# Nanobody variants against a bacterial NTF2 family protein

The target was a bacterial protein of the nuclear transport factor 2 (NTF2) family, possibly a single domain of it. Its site spanned helices and strands, with hydrophobic side chains bordered by charged ones.

Target sequence: MRRFFREGAVVNWPNTNESFTVEEFIRANCEYPGNWAGEIERVERLGELIITAVRVFPRGGGASFHSVSFIRLDGDMISSVDEYWGDDGQPPEWRRALSLGRELVPAGEDPERGG

Starting nanobody (VHH): EVQLLESGGGEVQPGGSLRLSCAASGFTVSDYAMSWYRQAPGKQREWVSTIYTSGLTEYAESVKGRFTISRDNAKNTLYLQMSSLRAEDTAVYYCAASDVSFLFMYAFLLGEPDYWGQGTLVTVKP

Co-folded model of the target and the binder:
Amino acid sequence: MRRFFREGAVVNWPNTNESFTVEEFIRANCEYPGNWAGEIERVERLGELIITAVRVFPRGGGASFHSVSFIRLDGDMISSVDEYWGDDGQPPEWRRALSLGRELVPAGEDPERGG
Amino acid sequence: EVQLLESGGGEVQPGGSLRLSCAASGFTVSDYAMSWYRQAPGKQREWVSTIYTSGLTEYAESVKGRFTISRDNAKNTLYLQMSSLRAEDTAVYYCAASDVSFLFMYAFLLGEPDYWGQGTLVTVKP
Repeated sequence: MRRFFREGAVVNWPNTNESFTVEEFIRANCEYPGNWAGEIERVERLGELIITAVRVFPRGGGASFHSVSFIRLDGDMISSVDEYWGDDGQPPEWRRALSLGRELVPAGEDPERGG
Repeated sequence: EVQLLESGGGEVQPGGSLRLSCAASGFTVSDYAMSWYRQAPGKQREWVSTIYTSGLTEYAESVKGRFTISRDNAKNTLYLQMSSLRAEDTAVYYCAASDVSFLFMYAFLLGEPDYWGQGTLVTVKP
């Protein structure tokens, strides 16, 4: 993993106002308790910028969240990552009370109804 | 031990169709991002298509609308249905598997899957 990052690369978490070296980022994720998985929902490639949307969830179930990462390249190596997190959950009551919008239907239809 | 074994390659006329298969063992295909890559003679290997763990599919622009990636979880097998084949599709096609958990997805994003098959040759006749 480290070999994909250039020397001096940083990973930033603006939600918590944190900046990590690559070694710190690897350590934080290896030491974090739980067994976490990710599902990539979107990848956009715009020159030397890669943008990902990922749903992150505990393998045994429980609260999940989405992240969006802005991955900047310098040549074929990553020079920085800005990663934003949002908890998954229900819309707040004040917005549900307004009856606005509709349920989001994911891409990739499942032919088995009620499964 | 992880193994990926491609099959279904062969010779085909322009405009024809082929279905490639990739039998996986040592892991469950639905737990990995599964991809097809290809390498034409004298060219760099290029990404063709990926099916993500969620079932979301993505295609290189050069094959969009002509190729369809799919998987059969019961058979632990990845497929590439190729149609409207052109001479420029001639290549060795490789099946690949990537761990896309958030610590490991960077290899995949930079075009370095964790596991590769041996390849199957597709030749589109002139």

Residues are numbered sequentially along each chain, not by an antibody scheme. All structures and outcomes here were predicted computationally, and none was checked by experiment.

In the starting binder, CDR3 laid hydrophobic residues against target Phe4, Ile40, Val54, Ile78 and their neighbours, while CDR2 met target Glu39 and Ile40. Each variant was made from, and compared with, the baseline, meaning the best design up to that point.

## Ser54His/Phe102Tyr

As a variant of the starting design, Ser54His/Phe102Tyr was a stronger predicted binder and became the baseline. In CDR3, Tyr102 kept the phenylalanine's contacts with target Asn29 and Val56, added Phe25 and Trp85, and hydrogen-bonded to Glu83. In CDR2, His54 stayed against target Glu39 and gained a hydrogen bond to the Ile40 backbone. A ring tipped with a hydroxyl plausibly suited a hydrophobic patch containing an acid, though either mutation could have supplied the gain.

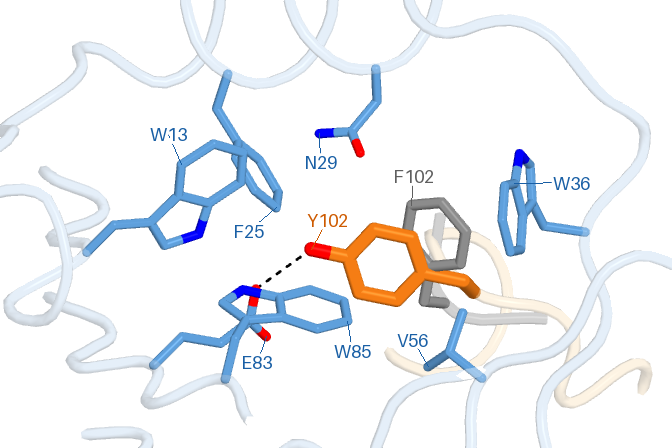
Phe102Tyr, with the old side chain gray, the new one orange, and target residues including Phe25, Asn29, Glu83 and Trp85 blue. Here and below, any dashes link polar atoms that lie close in one sampled model; the discussion ignores those that don't recur across predictions.

## Glu58Lys/Ala107Glu

Given Glu58Lys/Ala107Glu, the variant was expected to fall far short of the baseline, and no reliable complex emerged. Binder Ala107 had rested on target Phe4, while Glu58 in CDR2 had only grazed target Val43. A larger, charged side chain probably fitted poorly against the aromatic ring, although the charge reversal at 58 may also have mattered.

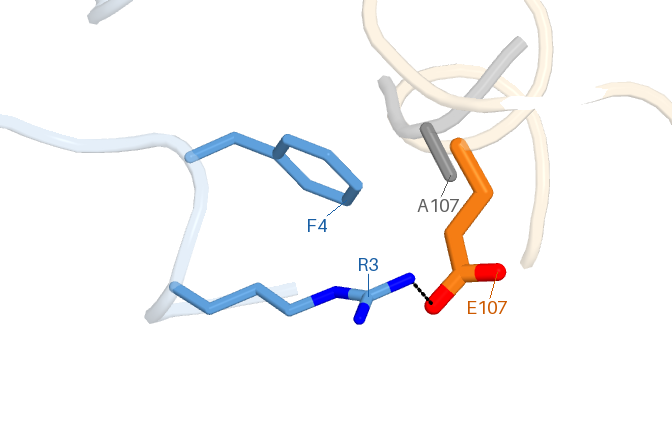
Ala107Glu beside target Arg3 and Phe4.

## His54Asn/Phe108Ser

In the His54Asn/Phe108Ser variant, the modelled interaction was weakened. Asn54 reproduced the histidine's contacts, but Ser108 in CDR3 gave up the phenylalanine's packing against target Ile40. Binder Val100 also left Ile40, and binder Tyr106 left target Phe5. Looser hydrophobic packing across CDR3 may have outweighed new salt bridges to target Arg45 and Arg59.

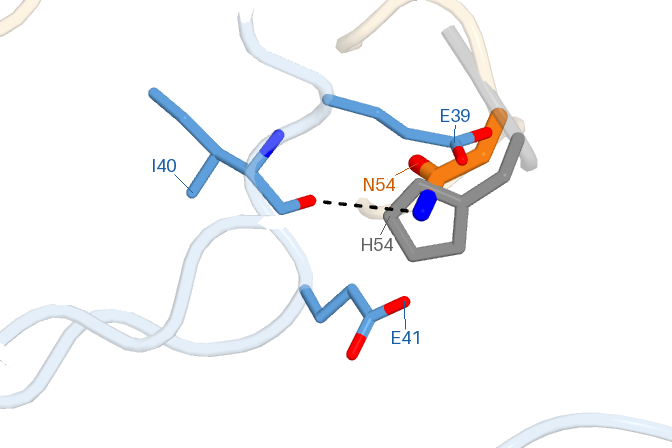
His54Asn with target Glu39, Ile40 and Glu41.

## Leu103Pro/Ala107Ser

In the model, Leu103Pro/Ala107Ser appeared to leave the nanobody much worse at binding, with no dependable placement on the target. Leu103 had covered target Met1, Phe25 and Asn29, and Ala107 had touched target Phe4. Proline restricts the backbone and lacks an amide hydrogen, so it may have distorted CDR3, while serine brought polarity to a nonpolar contact.

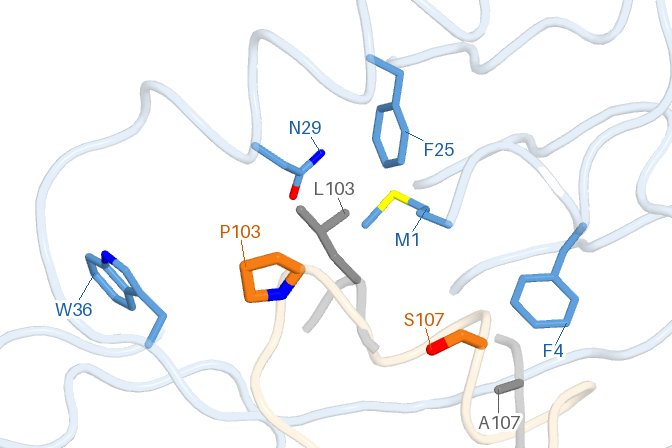
Leu103Pro/Ala107Ser among target Met1, Phe4, Phe25 and Asn29.

## Val100Tyr/Tyr102Leu

Introducing Val100Tyr/Tyr102Leu sharply decreased predicted affinity and left the bound arrangement uncertain. Leucine could offer neither the ring of binder Tyr102 nor its hydrogen bond to target Glu83. Tyrosine at 100 may also have been too bulky where valine had met target Ile40.

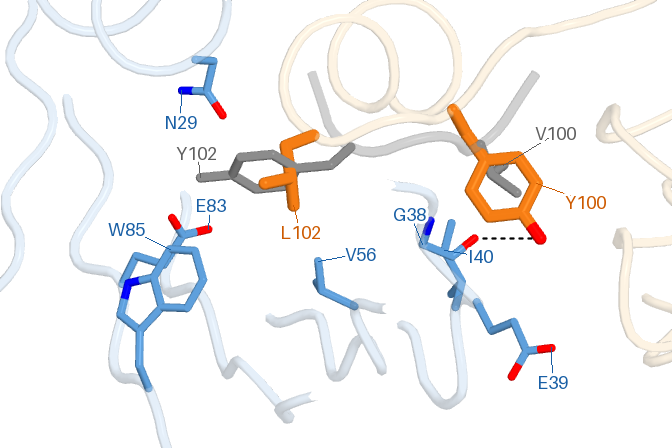
Val100Tyr/Tyr102Leu with target Gly38, Ile40, Val56, Glu83 and Trp85.

## His54Ser/Val100Asn/Phe104Asn

For His54Ser/Val100Asn/Phe104Asn, the computed verdict was an improved binder, and it became the baseline. Asn100 traded valine's contact with target Ile40 for a backbone-to-backbone hydrogen bond with Gly38 and a hydrogen bond to Arg59. Ser54 retained the bond to the target Ile40 backbone, which therefore did not require histidine. Binder residue 104 had no lasting contact before or after.

Elsewhere, binder Leu56 reached target Arg42, and binder Glu58 formed a salt bridge with target Arg45. Better polar pairing along the target strand was a plausible cause, but no single mutation could be credited.

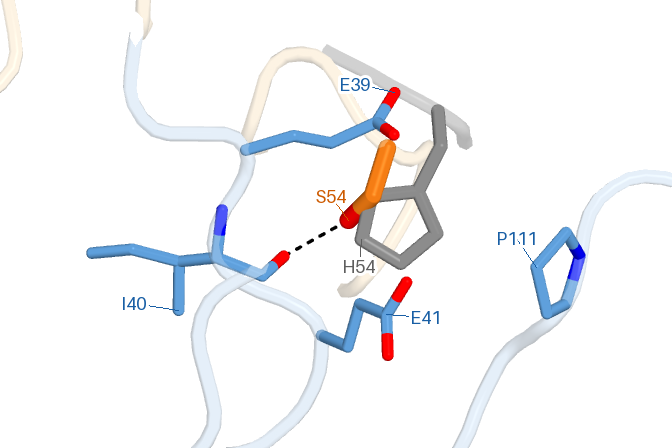
His54Ser alongside target Glu39, Ile40 and Glu41.

## Ser54Asn/Glu58Asp/Phe108Gly

Ser54Asn/Glu58Asp/Phe108Gly was a weaker predicted binder than the baseline. Asn54 preserved serine's contacts, and the shorter Asp58 kept the salt bridge to target Arg45 but lost Val43. Gly108 no longer reached target Ile40, and neighbouring binder Leu109 lost its contact with target Val43 and its backbone hydrogen bond to Arg45. Glycine's flexibility may have loosened this part of CDR3.

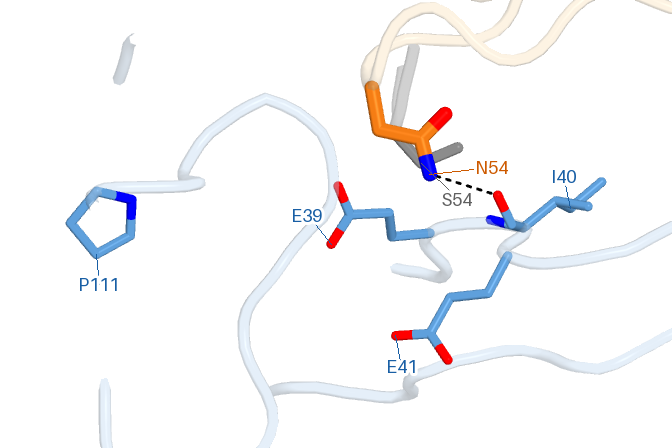
Ser54Asn near target Glu39, Ile40 and Glu41.

## Glu58Asp/Tyr102Thr/Leu109Asp

With Glu58Asp/Tyr102Thr/Leu109Asp, binding was expected to fall well below the baseline, and the nanobody could not be placed with confidence. Tyr102 had lain against target Trp36, Val54, Val56 and Trp85, and Leu109 against target Ile40, Val43 and Thr52. Threonine probably underfilled the first patch, while aspartate put a charge into the second. Any cost of shortening binder Glu58 could not be separated out.

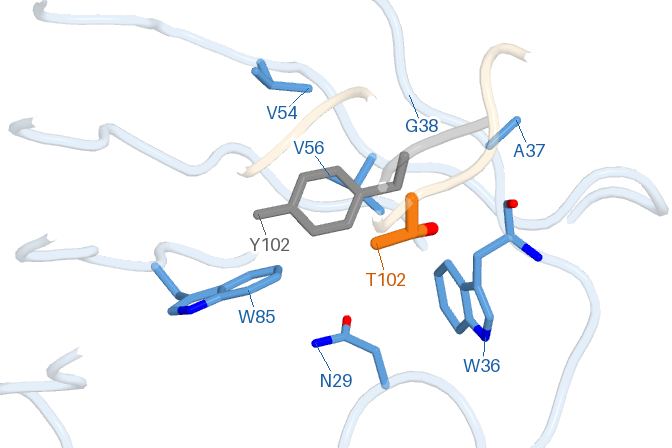
Tyr102Thr with target Trp36, Val54, Val56 and Trp85.

## Asn100Phe/Ser101Val

In the Asn100Phe/Ser101Val variant, the predicted interaction was greatly weakened. Phe100 kept the backbone bond with target Gly38 and leaned on Ile40, but lost the hydrogen bond to Arg59. Val101, like serine, only brushed the target. In CDR2, Tyr52 and Leu56 lost packing contacts and Ser54 shifted its hydrogen bonding from target Ile40 to Glu39, suggesting that the added bulk disturbed that loop's seating.

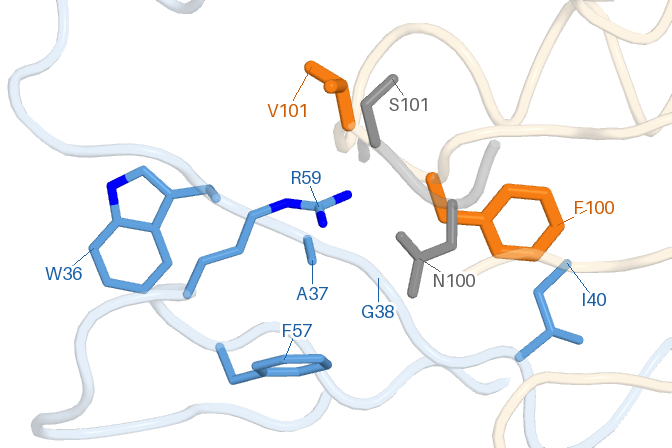
Asn100Phe/Ser101Val beside target Trp36, Gly38, Ile40 and Arg59.

## Gly55Tyr/Leu109Phe

As modelled, Gly55Tyr/Leu109Phe left the nanobody worse at binding. Phe109 kept leucine's hydrophobic partners and added target Ile50, but lost the backbone hydrogen bond to Arg45, while binder Met105 and Phe108 came off target Ile40. The ring may have been too large to sit as leucine had. In CDR2, Tyr55 merely skimmed the target's C-terminal tail, where glycine had made no stable contact.

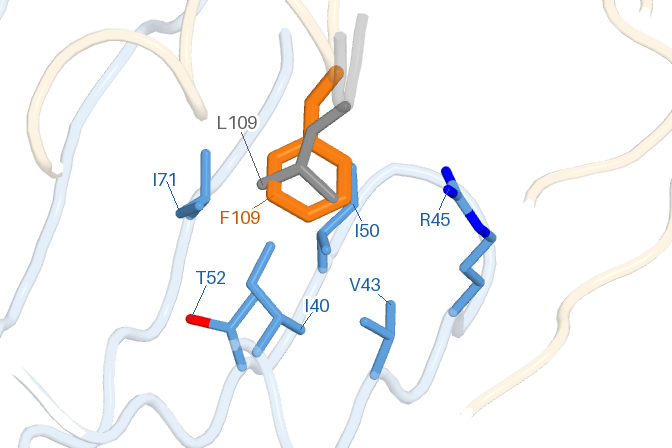
Leu109Phe among target Ile40, Val43, Arg45, Ile50 and Thr52.

## Ser54Asp/Leu56Phe

Introducing Ser54Asp/Leu56Phe into CDR2 decreased computed affinity. Asp54 lost serine's hydrogen bond to the target Ile40 backbone and set a negative charge close to Glu39. Phe56 kept leucine's contact with target Arg42 and added Val43. Repulsion and the missing bond probably outweighed the extra packing.

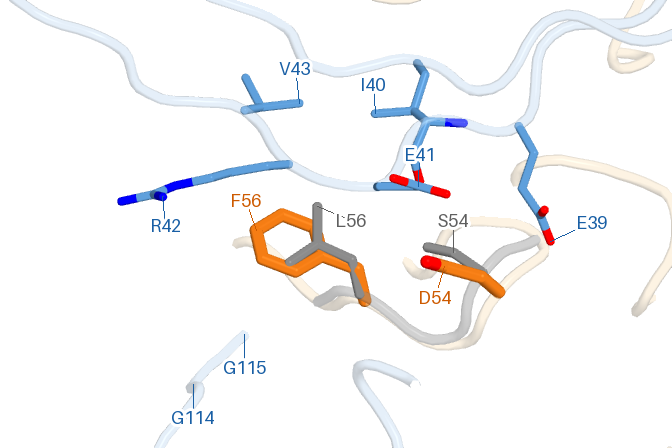
Ser54Asp/Leu56Phe along target Glu39, Ile40, Arg42 and Val43.

## Thr53Lys/Leu56Thr/Leu110Phe

For Thr53Lys/Leu56Thr/Leu110Phe, the prediction was a severely impaired binder. Lys53 lay against target Glu39, which threonine had scarcely reached, while binder Ser54 lost its hold on target Glu39 and Ile40. Thr56 gave up leucine's contact with target Arg42. In CDR3, Phe110 still met target Phe4, Leu73 and Ile78, so the contacts pointed more toward disruption of CDR2, without clearing the larger ring.

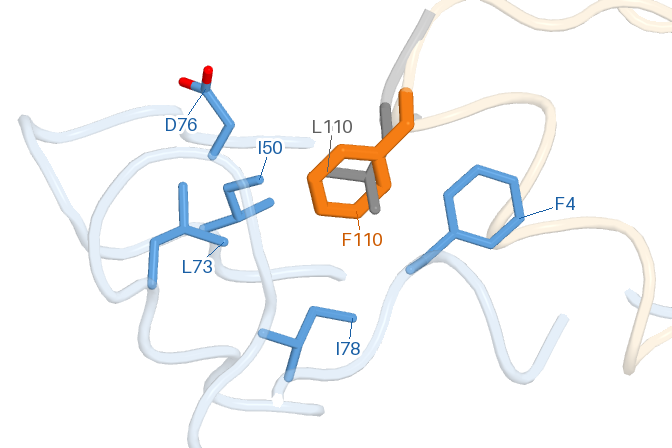
Leu110Phe with target Phe4, Leu73 and Ile78.

## Ser54Asn/Met105Gly/Ala107Ser

Given Ser54Asn/Met105Gly/Ala107Ser, the variant was expected to bind far less well than the baseline. Asn54 and Ser107 kept their predecessors' contacts, whereas Gly105 lost methionine's packing against target Ile40 and Val54. An unfilled hydrophobic space and a floppier CDR3 were likely contributors, though the mutation at 105 was not tested alone.

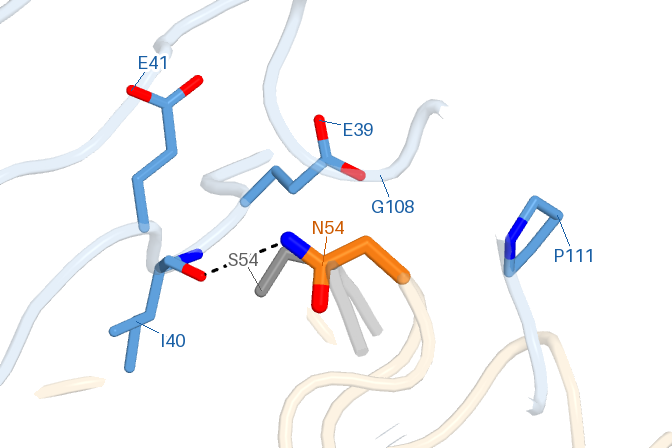
Ser54Asn next to target Glu39, Ile40 and Glu41.

## Leu56Asn/Asn100Gln/Leu103Ser

In the Leu56Asn/Asn100Gln/Leu103Ser variant, the computed interaction was weakened. Ser103 hardly reached target Met1 and lost leucine's contacts with target Phe25 and Asn29. Gln100 held the backbone bond with target Gly38 but not the bond to Arg59. Asn56 exchanged packing against target Arg42 for a hydrogen bond to the Glu41 backbone, which apparently did not repay the nonpolar surface removed with the leucines.

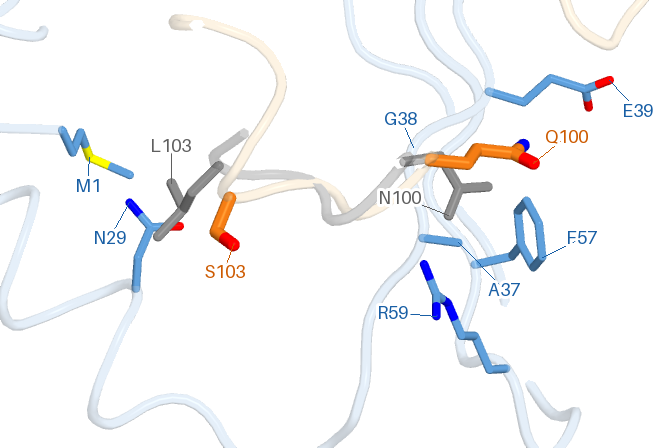
Asn100Gln/Leu103Ser with target Met1, Asn29, Gly38 and Arg59.

## Ser54Arg/Asn100Asp/Tyr106Gly

In the model, Ser54Arg/Asn100Asp/Tyr106Gly made binding much worse and yielded no trustworthy complex. Glycine removed the CDR3 ring that had sat against target Ile71 and Ile78, probably leaving a cavity. Arginine may have crowded serine's place by target Glu39 and Ile40, and aspartate added a charge where asparagine had bonded to target Gly38 and Arg59. Their separate effects remained unknown.

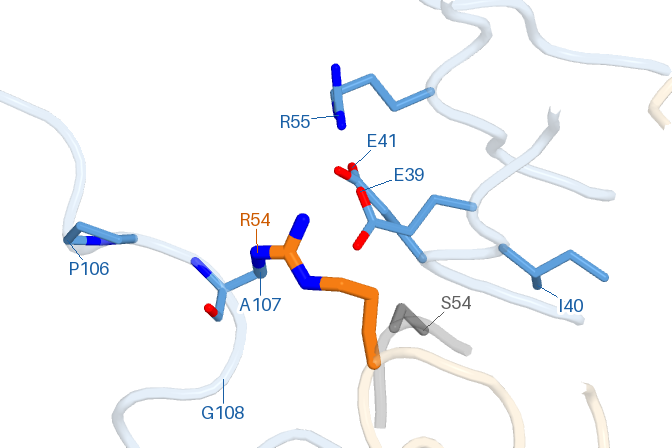
Ser54Arg near target Glu39, Ile40, Glu41 and Arg55.

## Leu56His/Leu109Asp

Introducing Leu56His/Leu109Asp greatly decreased predicted affinity, and no convincing binding mode remained. Leu56 had rested on target Arg42, and Leu109 on target Ile40, Val43 and Thr52. This repeated the outcome of the earlier Leu109Asp variant with different accompanying mutations, supporting the inference that a carboxylate was costly on that largely nonpolar patch.

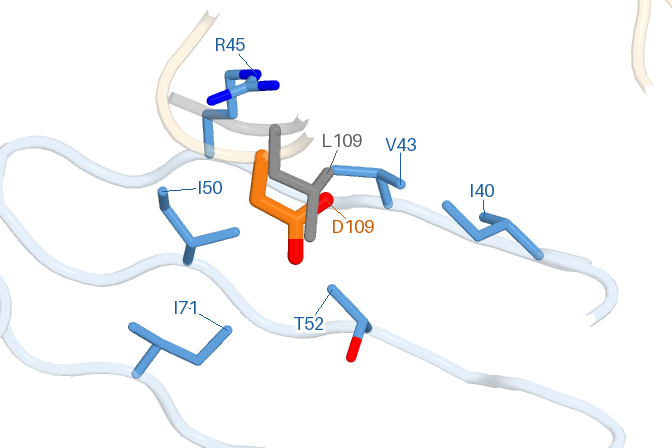
Leu109Asp among target Ile40, Val43, Arg45 and Thr52.

## Asn100Thr/Phe108Ala

As a variant of the baseline, Asn100Thr/Phe108Ala was a stronger predicted binder, and both mutations were kept. Thr100 retained the backbone bond with target Gly38 but lost the bond to Arg59, and Ala108 gave up packing against target Ile40. These local losses did not explain the gain. CDR2 may have settled closer, since binder Thr53 now hydrogen-bonded to target Glu39, and binder Ser54 and Leu56 reached target Glu41 and Val43, respectively. The ring at 108 was thus dispensable, at least alongside Thr100.

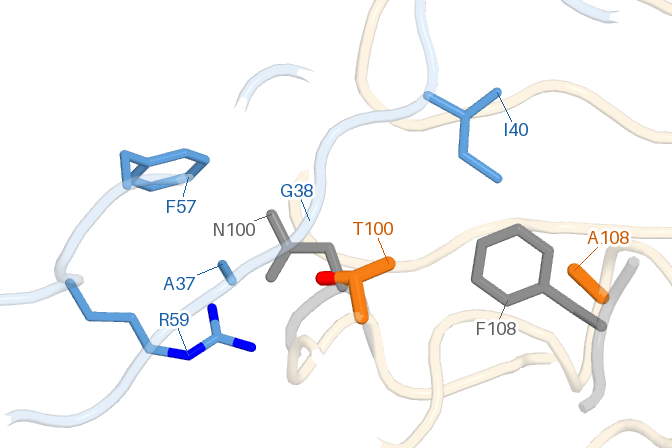
Asn100Thr/Phe108Ala with target Gly38, Ile40 and Arg59.

## The final design: Val100Thr/Phe102Tyr/Phe104Asn/Phe108Ala

The best design overall carried these four CDR3 mutations relative to the start, with position 54 back at serine. It was predicted to bind far better than the starting nanobody, and its interface was modelled with confidence.

Final sequence: EVQLLESGGGEVQPGGSLRLSCAASGFTVSDYAMSWYRQAPGKQREWVSTIYTSGLTEYAESVKGRFTISRDNAKNTLYLQMSSLRAEDTAVYYCAASDTSYLNMYAALLGEPDYWGQGTLVTVKP

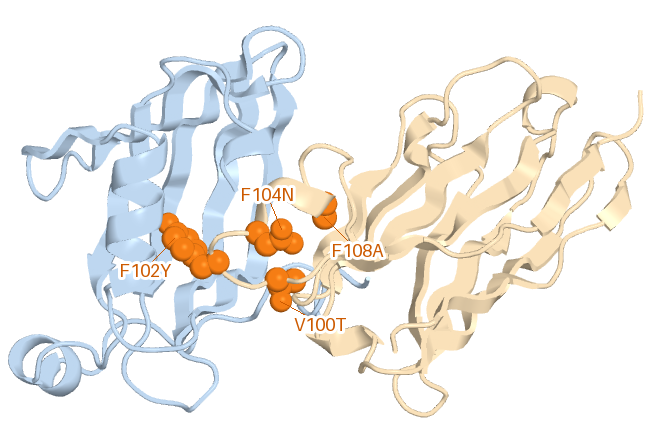
The whole final complex, with the target pale blue, the binder pale orange, and side chains that differ from the start as orange spheres.

## What this target wants from a binder

The predictions favored a hydrophobic CDR3 core edged by hydrogen bonds and salt bridges, although mutations always came in groups, so preferences at single positions were inferred. Binder Tyr102 offered a ring for target Phe25, Trp36 and Val56 and a hydroxyl for Glu83. Binder Leu103, Met105, Tyr106, Leu109 and Leu110 covered the remaining nonpolar surface, with a small Ala107 against target Phe4.

Along the target strand from Gly38 to Arg45, the predictions favored compact, neutral binder residues at 53, 54 and 100, such as threonine, serine and threonine, together with leucine at 56. Charges suited the rim, where binder Glu58, Asp99 and Asp114 paired with target Arg45, Arg59 and Arg3, respectively. Binder positions 104 and 108 did not need aromatic rings.

The predictions argued against acids at binder positions 54, 107 and 109, bulky rings at 100 and 109, proline at 103, and shrinking the side chains at 102, 103, 105 or 106. At 108, alanine appeared in an improved variant, whereas serine and glycine appeared only in poorer ones.